Researcher: The target is a SnoaL-like domain-containing protein from Gammaproteobacteria: MKDIPEVVSAYFDADQANDVDALNHIFSESAIVEDDGSLYRGIVEIRTWLLAMKEKYQYSLEIIDISNTDHISTVLTQGSGNFPNSPVKLNFQFTLENDKVVKLRIY

The starting design is a 77-residue minibinder: MKITLELEVSKENAEEAIKKMKEANKKVNGEASERQKKLFKTLAEILKEQKKPMKYRVEFEEDGQIKLFGPKEIEEN

The predicted pose of the binder on its target:
Amino acid sequence: MKDIPEVVSAYFDADQANDVDALNHIFSESAIVEDDGSLYRGIVEIRTWLLAMKEKYQYSLEIIDISNTDHISTVLTQGSGNFPNSPVKLNFQFTLENDKVVKLRIY
Amino acid sequence: MKITLELEVSKENAEEAIKKMKEANKKVNGEASERQKKLFKTLAEILKEQKKPMKYRVEFEEDGQIKLFGPKEIEEN
Repeated sequence: MKDIPEVVSAYFDADQANDVDALNHIFSESAIVEDDGSLYRGIVEIRTWLLAMKEKYQYSLEIIDISNTDHISTVLTQGSGNFPNSPVKLNFQFTLENDKVVKLRIY
Repeated sequence: MKITLELEVSKENAEEAIKKMKEANKKVNGEASERQKKLFKTLAEILKEQKKPMKYRVEFEEDGQIKLFGPKEIEEN
């Protein structure tokens, strides 16, 4: 079993539980999420983003693999939800600093 | 029937913004479902934490779906 940083594991736990408030302890205050070409900056925007995505797609994620390099953890997932071509594979690239996520890029 | 709200929301008017959303949902979908009640509660908490006014667009669909777009920065006129 590959090691997964605690903060990265906590992100997926929060996603599974639909617990947007848990992101307050996961993301740094000025963190960025980049999803589908859009940028969300800071805790308010990031929590609103997750709430909106869960409401729109009602998706779930399954972790397939993790790759850790320096301060970057890239998690390969399979997302299933209310969207065309479900399921889809998505990479969640976490940039970590001081045990917090400072950037999440989904591609 | 579809209602679209475009709102400029600050932490000072967050409660009123949520009230407008609930009223629009009631017009389109009647009594809010448990899922919709949770959505409004969670969103109310998030909006009260805003540090500056932001734009939101909210669409209320007859199938009970609520689409939330934003926040986006407000452009000065």

Where do they meet?

Modeller: All structures and outcomes here are computed predictions and may not reflect real binding. The binder's second helix lays Leu39, Thr42 and Leu43 against target Leu51. Binder Arg35, Glu49 and Lys51 form salt bridges with target Glu55, Arg47 and Glu29, respectively, while binder Leu68 and Pro71 rest on target Thr48.

Researcher: In the binder's strands, Val58 has no steady target contact and Ile66 grazes target Glu55. Is p.Val58Ile with p.Ile66Pro enhancing, neutral or detrimental?

Modeller: Strongly detrimental, as predicted. No reliable complex emerges. Proline may disrupt the strand's hydrogen bonding, though neither mutation is isolated.

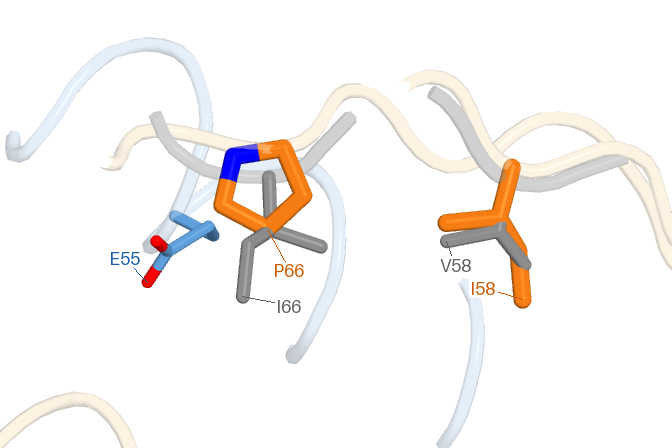
Mutations p.Val58Ile and p.Ile66Pro are overlaid on the earlier pose with target Glu55, showing old side chains gray, new ones orange and target residues blue. The close-ups each come from a single predicted structure, whose polar contacts are dashed; the text counts only contacts that most of the models share.

Researcher: Binder Ile46 and Glu49 both meet target Arg47. Does p.Ile46Trp with p.Glu49Asp outperform the running best?

Modeller: No, it is predicted to underperform badly, with no dependable placement. Tryptophan may be too bulky for this helix face.

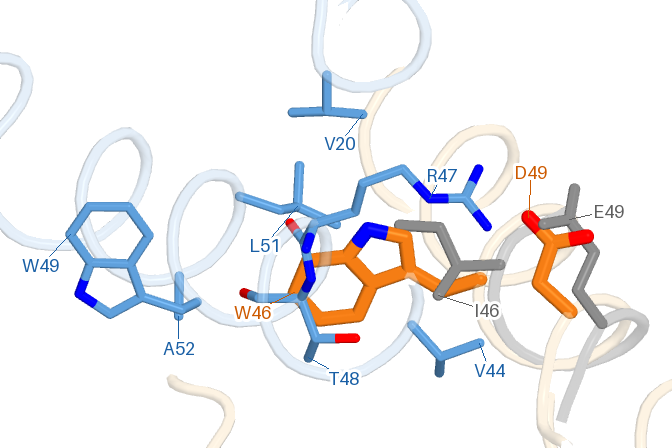
Mutations p.Ile46Trp and p.Glu49Asp are overlaid on the earlier pose near target Val44, Arg47 and Leu51.

Researcher: At those same positions, does p.Ile46Trp with p.Glu49Trp bind tighter, looser or the same?

Modeller: Much looser, by prediction. Placement is again uncertain, plausibly because two large rings crowd the site while removing a salt bridge.

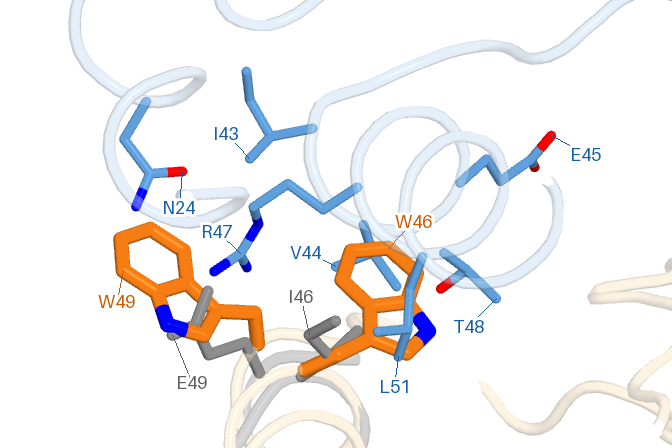
Mutations p.Ile46Trp and p.Glu49Trp are overlaid on the earlier pose near target Val44, Arg47 and Thr48.

Researcher: Binder Glu49 pairs with target Arg47, and loop Gly70 brushes target Thr48. Is p.Glu49Asp with p.Gly70Leu tolerated?

Modeller: Yes, and predicted affinity improves, so both carry forward. Asp49 keeps the bridge, Leu70 nestles against target Tyr40 and Trp49, and binder Thr42 reaches target Val20. Added hydrophobic contact and a shorter acid may both contribute.

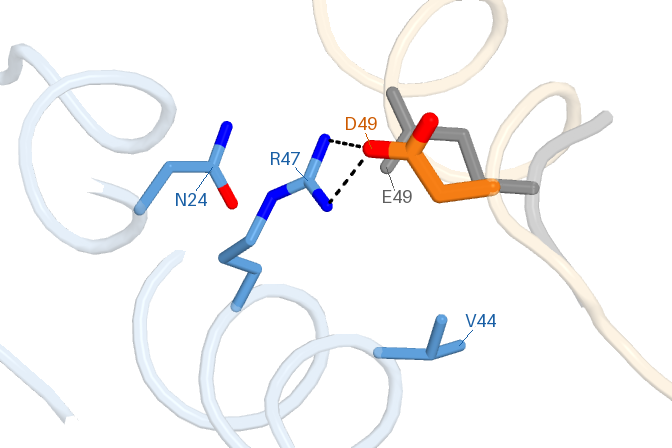
Mutation p.Glu49Asp is shown with target Asn24, Val44 and Arg47.

Researcher: On the binder helix, Arg35 meets target Glu55 and Gln58, while Lys38 skims target Ala17 and Asn18. My budget covers only improvements. Does p.Arg35Glu with p.Lys38Gln qualify?

Modeller: It doesn't; expected binding falls sharply, with no convincing pose. An acid facing target Glu55 probably turns attraction into repulsion, though either mutation could matter.

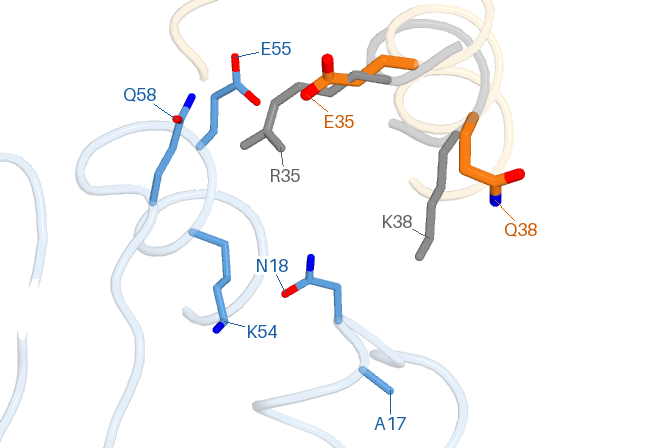
Mutations p.Arg35Glu and p.Lys38Gln are shown with target Ala17, Asn18, Glu55 and Gln58.

Researcher: Binder loop residue Gln50 only grazes target Val44. How would you classify p.Gln50Leu?

Modeller: Enhancing in the prediction, and it is kept. Leu50 still makes little contact, but binder Ile46 now leans on target Val44. Leucine may help this hydrophobic patch settle together.

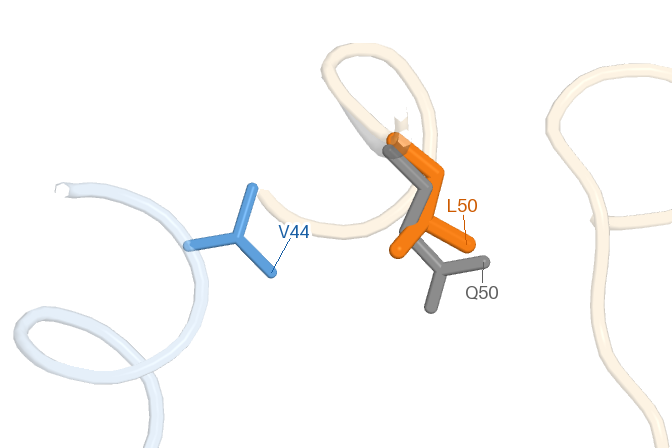
Mutation p.Gln50Leu is shown with target Val44.

Researcher: Binder Asp49 lies against target Arg47 in a salt bridge. Does p.Asp49His beat the running best?

Modeller: No, predicted binding is far worse. The candidate lacks a reliable pose, probably because histidine cannot supply the negative charge.

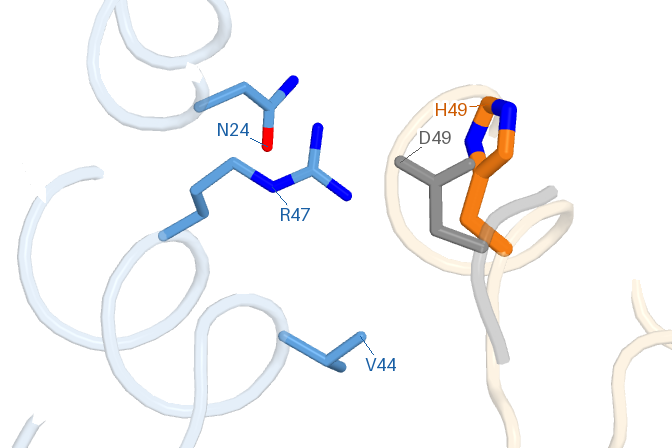
Mutation p.Asp49His is shown with target Asn24, Val44 and Arg47.

Researcher: Binder Ile46 touches target Val44 and Arg47, and loop Pro71 touches target Thr48. What is the verdict on p.Ile46Arg with p.Pro71Ser?

Modeller: Much looser, as modelled, with no settled arrangement. Arginine might repel target Arg47, and serine might make the loop floppier.

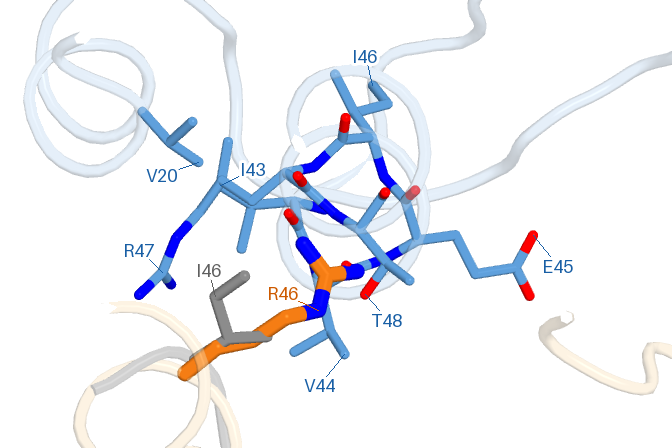
Mutation p.Ile46Arg is overlaid on the earlier pose near target Val20, Val44 and Arg47.

Researcher: Returning to the binder's bridge with target Arg47, is p.Asp49Glu tolerated?

Modeller: No, much predicted affinity is lost. The bridge survives, but the packing against that arginine goes. Glutamate's extra methylene seemingly fits less well, so charge alone is insufficient.

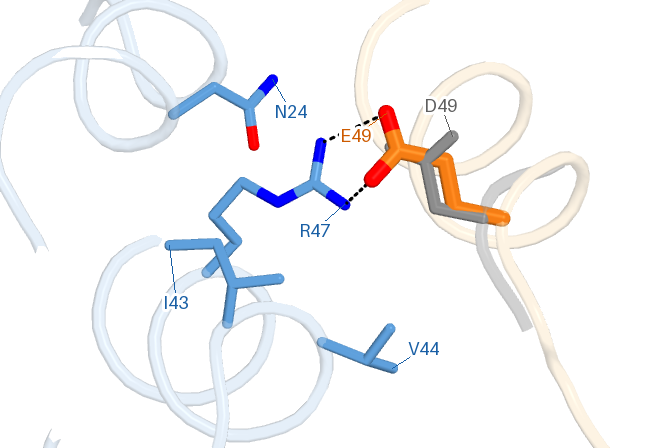
Mutation p.Asp49Glu is shown with target Asn24, Ile43, Val44 and Arg47.

Researcher: Binder Ile46 sits on target Val44 and Arg47, while strand Phe69 brushes target Thr48. Does p.Ile46Gln with p.Phe69Gln earn a place in my budget?

Modeller: It doesn't; computed binding drops steeply, leaving no trustworthy pose. Two polar replacements may weaken the interface, the binder's fold, or both.

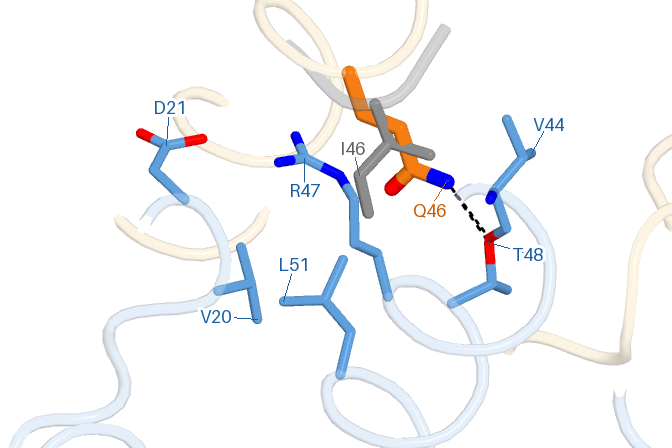
Mutation p.Ile46Gln is shown with target Val20, Val44, Arg47 and Leu51.

Researcher: Binder helix residue Glu45 sits against the like-charged target Asp21, and loop Glu73 has no steady partner. How do you classify p.Glu45Lys with p.Glu73His?

Modeller: Enhancing, by prediction, and both are kept. Lys45 forms a salt bridge with target Asp21, presumably replacing repulsion with attraction. His73 touches target Leu39, Arg41 and Glu45, hydrogen bonding to the last. Binder Leu50, Met54 and Tyr56 also gain packing, so the credit cannot be assigned to one change.

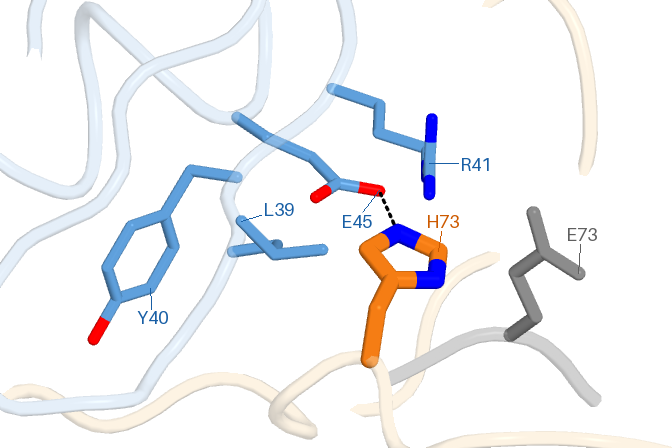
Mutation p.Glu73His is shown with target Leu39, Tyr40, Arg41 and Glu45, the old binder overlaid on the new pose.

Researcher: Binder Leu50 now rests on target Val44. Is it correct that p.Leu50Tyr outperforms the running best?

Modeller: No, it underperforms by a wide predicted margin. Tyrosine touches the same valine, so the contacts don't explain the loss.

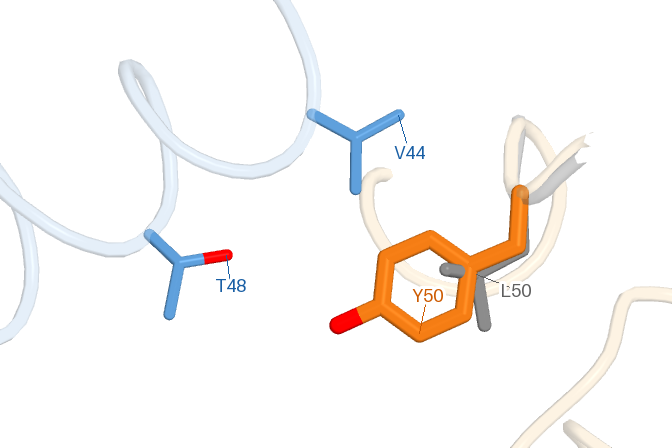
Mutation p.Leu50Tyr is shown with target Val44 and Thr48.

Researcher: Binder Arg35 bridges to target Glu55 and lies against Gln58. Is p.Arg35Asp tighter, looser or the same?

Modeller: Far looser in the prediction. Aspartate holds neither contact. This single mutation suggests that arginine's reach, positive charge or both matter here.

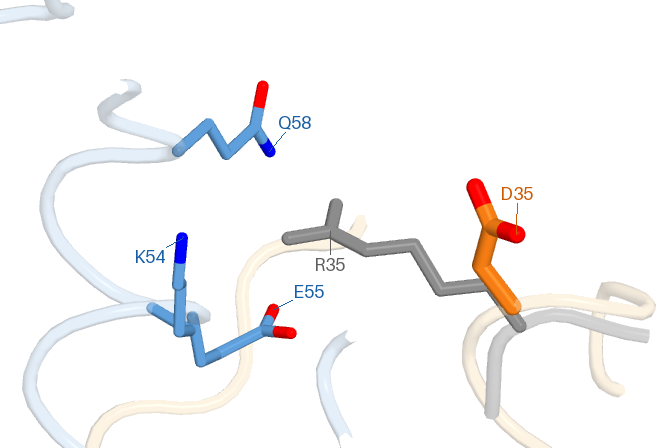
Mutation p.Arg35Asp is shown with target Lys54, Glu55 and Gln58.

Researcher: Binder Leu70 now contacts target Tyr40, Glu45 and Thr48, while His73 meets target Leu39, Arg41 and Glu45. Is p.Leu70Phe with p.His73Ile tolerated?

Modeller: No, predicted affinity is lost. Phe70 keeps the same partners, but Ile73 has no steady contact, making histidine's removal the likelier cause.

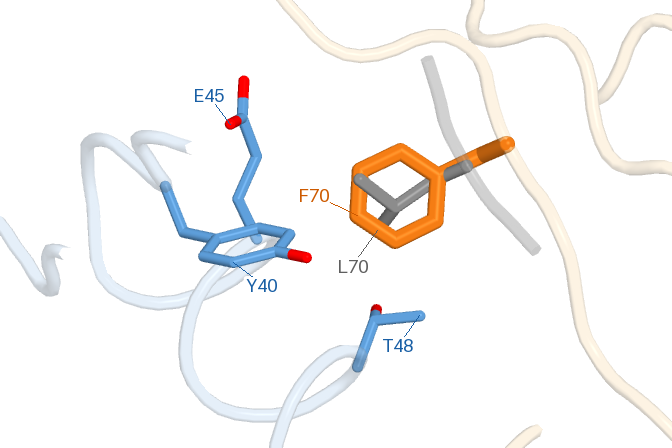
Mutation p.Leu70Phe is shown with target Tyr40, Glu45 and Thr48.

Researcher: Binder Arg35 pairs with target Glu55, which binder Ile66 just reaches. Does p.Arg35Trp with p.Ile66Trp qualify as an improvement?

Modeller: It doesn't; expected binding plunges, and the placement becomes uncertain. Tryptophan cannot form the salt bridge, and the added bulk may interfere.

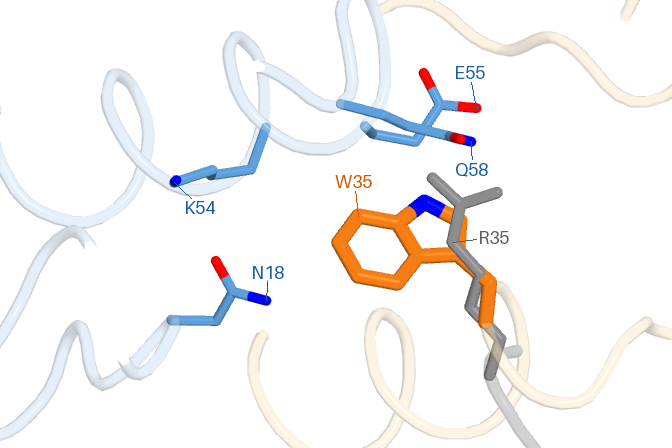
Mutation p.Arg35Trp is shown with target Asn18, Lys54, Glu55 and Gln58.

Researcher: Binder Ile46 still lies against target Val44 and Arg47. Is p.Ile46Phe enhancing, neutral or detrimental?

Modeller: Severely detrimental, as computed, with no credible pose. Phenylalanine is also hydrophobic, so isoleucine's compact, branched shape probably matters.

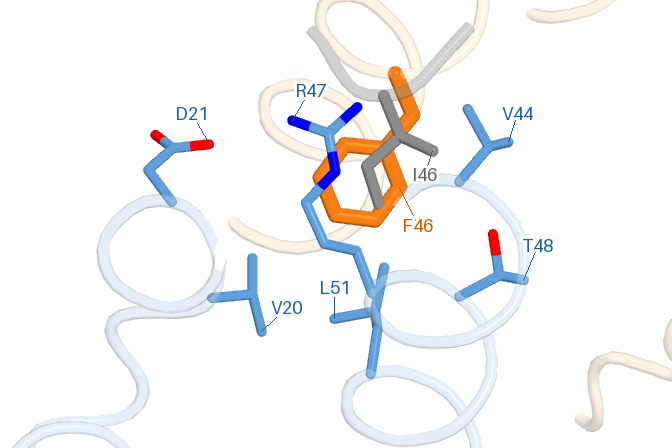
Mutation p.Ile46Phe is shown with target Val20, Val44, Arg47 and Leu51.

Researcher: Binder Lys45 pairs with target Asp21, and His73 hydrogen bonds to target Glu45. Does p.Lys45Thr with p.His73Glu outperform the running best?

Modeller: No, it is predicted to underperform. Thr45 hydrogen bonds to target Asp21 in place of the salt bridge, and Glu73 finds no steady partner. Either change could contribute.

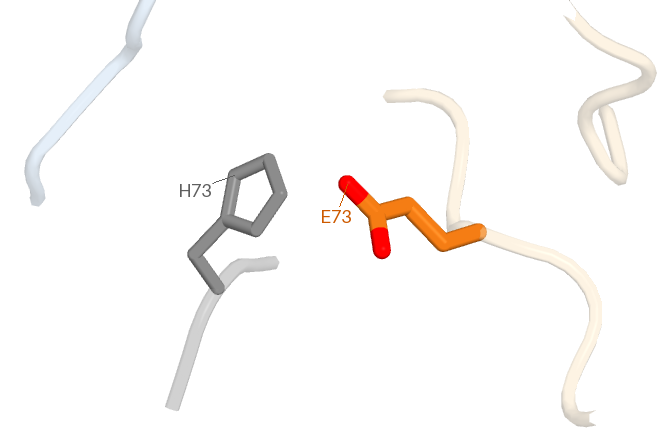
Mutation p.His73Glu is shown with the old binder overlaid on the new pose and no target residue close enough to draw.

Researcher: Which design comes out best overall?

Modeller: The candidate carrying p.Glu45Lys, p.Glu49Asp, p.Gln50Leu, p.Gly70Leu and p.Glu73His, which has a confidently modelled interface and far better predicted binding than the start: MKITLELEVSKENAEEAIKKMKEANKKVNGEASERQKKLFKTLAKILKDLKKPMKYRVEFEEDGQIKLFLPKHIEEN

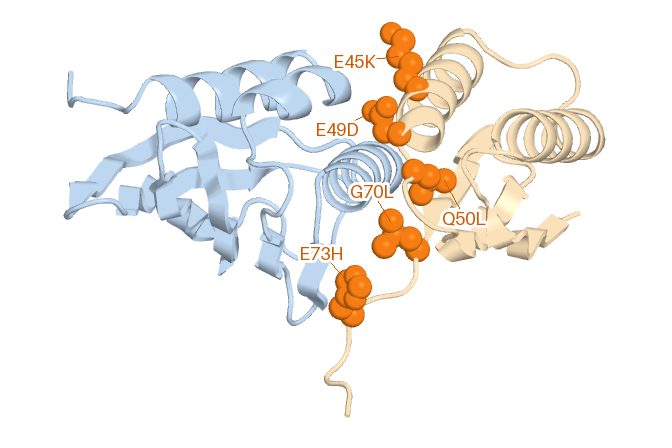
The final complex shows the target in pale blue and the binder in pale orange, with changed side chains as orange spheres.

Researcher: What does this target want from a binder?

Modeller: The predictions favor a helix with a hydrophobic middle and complementary charges around it. Binder Thr42 and Leu43 cover target Leu51, while aliphatic Ile46 and Leu50 cover target Val44. Positive Arg35 and Lys45 face target Glu55 and Asp21, and the short acid Asp49 faces target Arg47. In the binder's later loop, hydrophobic Leu70 meets target Tyr40 and His73 hydrogen bonds to target Glu45, though positions 45, 70 and 73 are only ever changed in pairs.

The predictions disfavor aromatic rings at binder positions 46 and 50, an acid at 35, and glutamate or histidine at 49. Paired mutations also caution, less conclusively, against polar residues at 46, proline at 66 and replacing His73.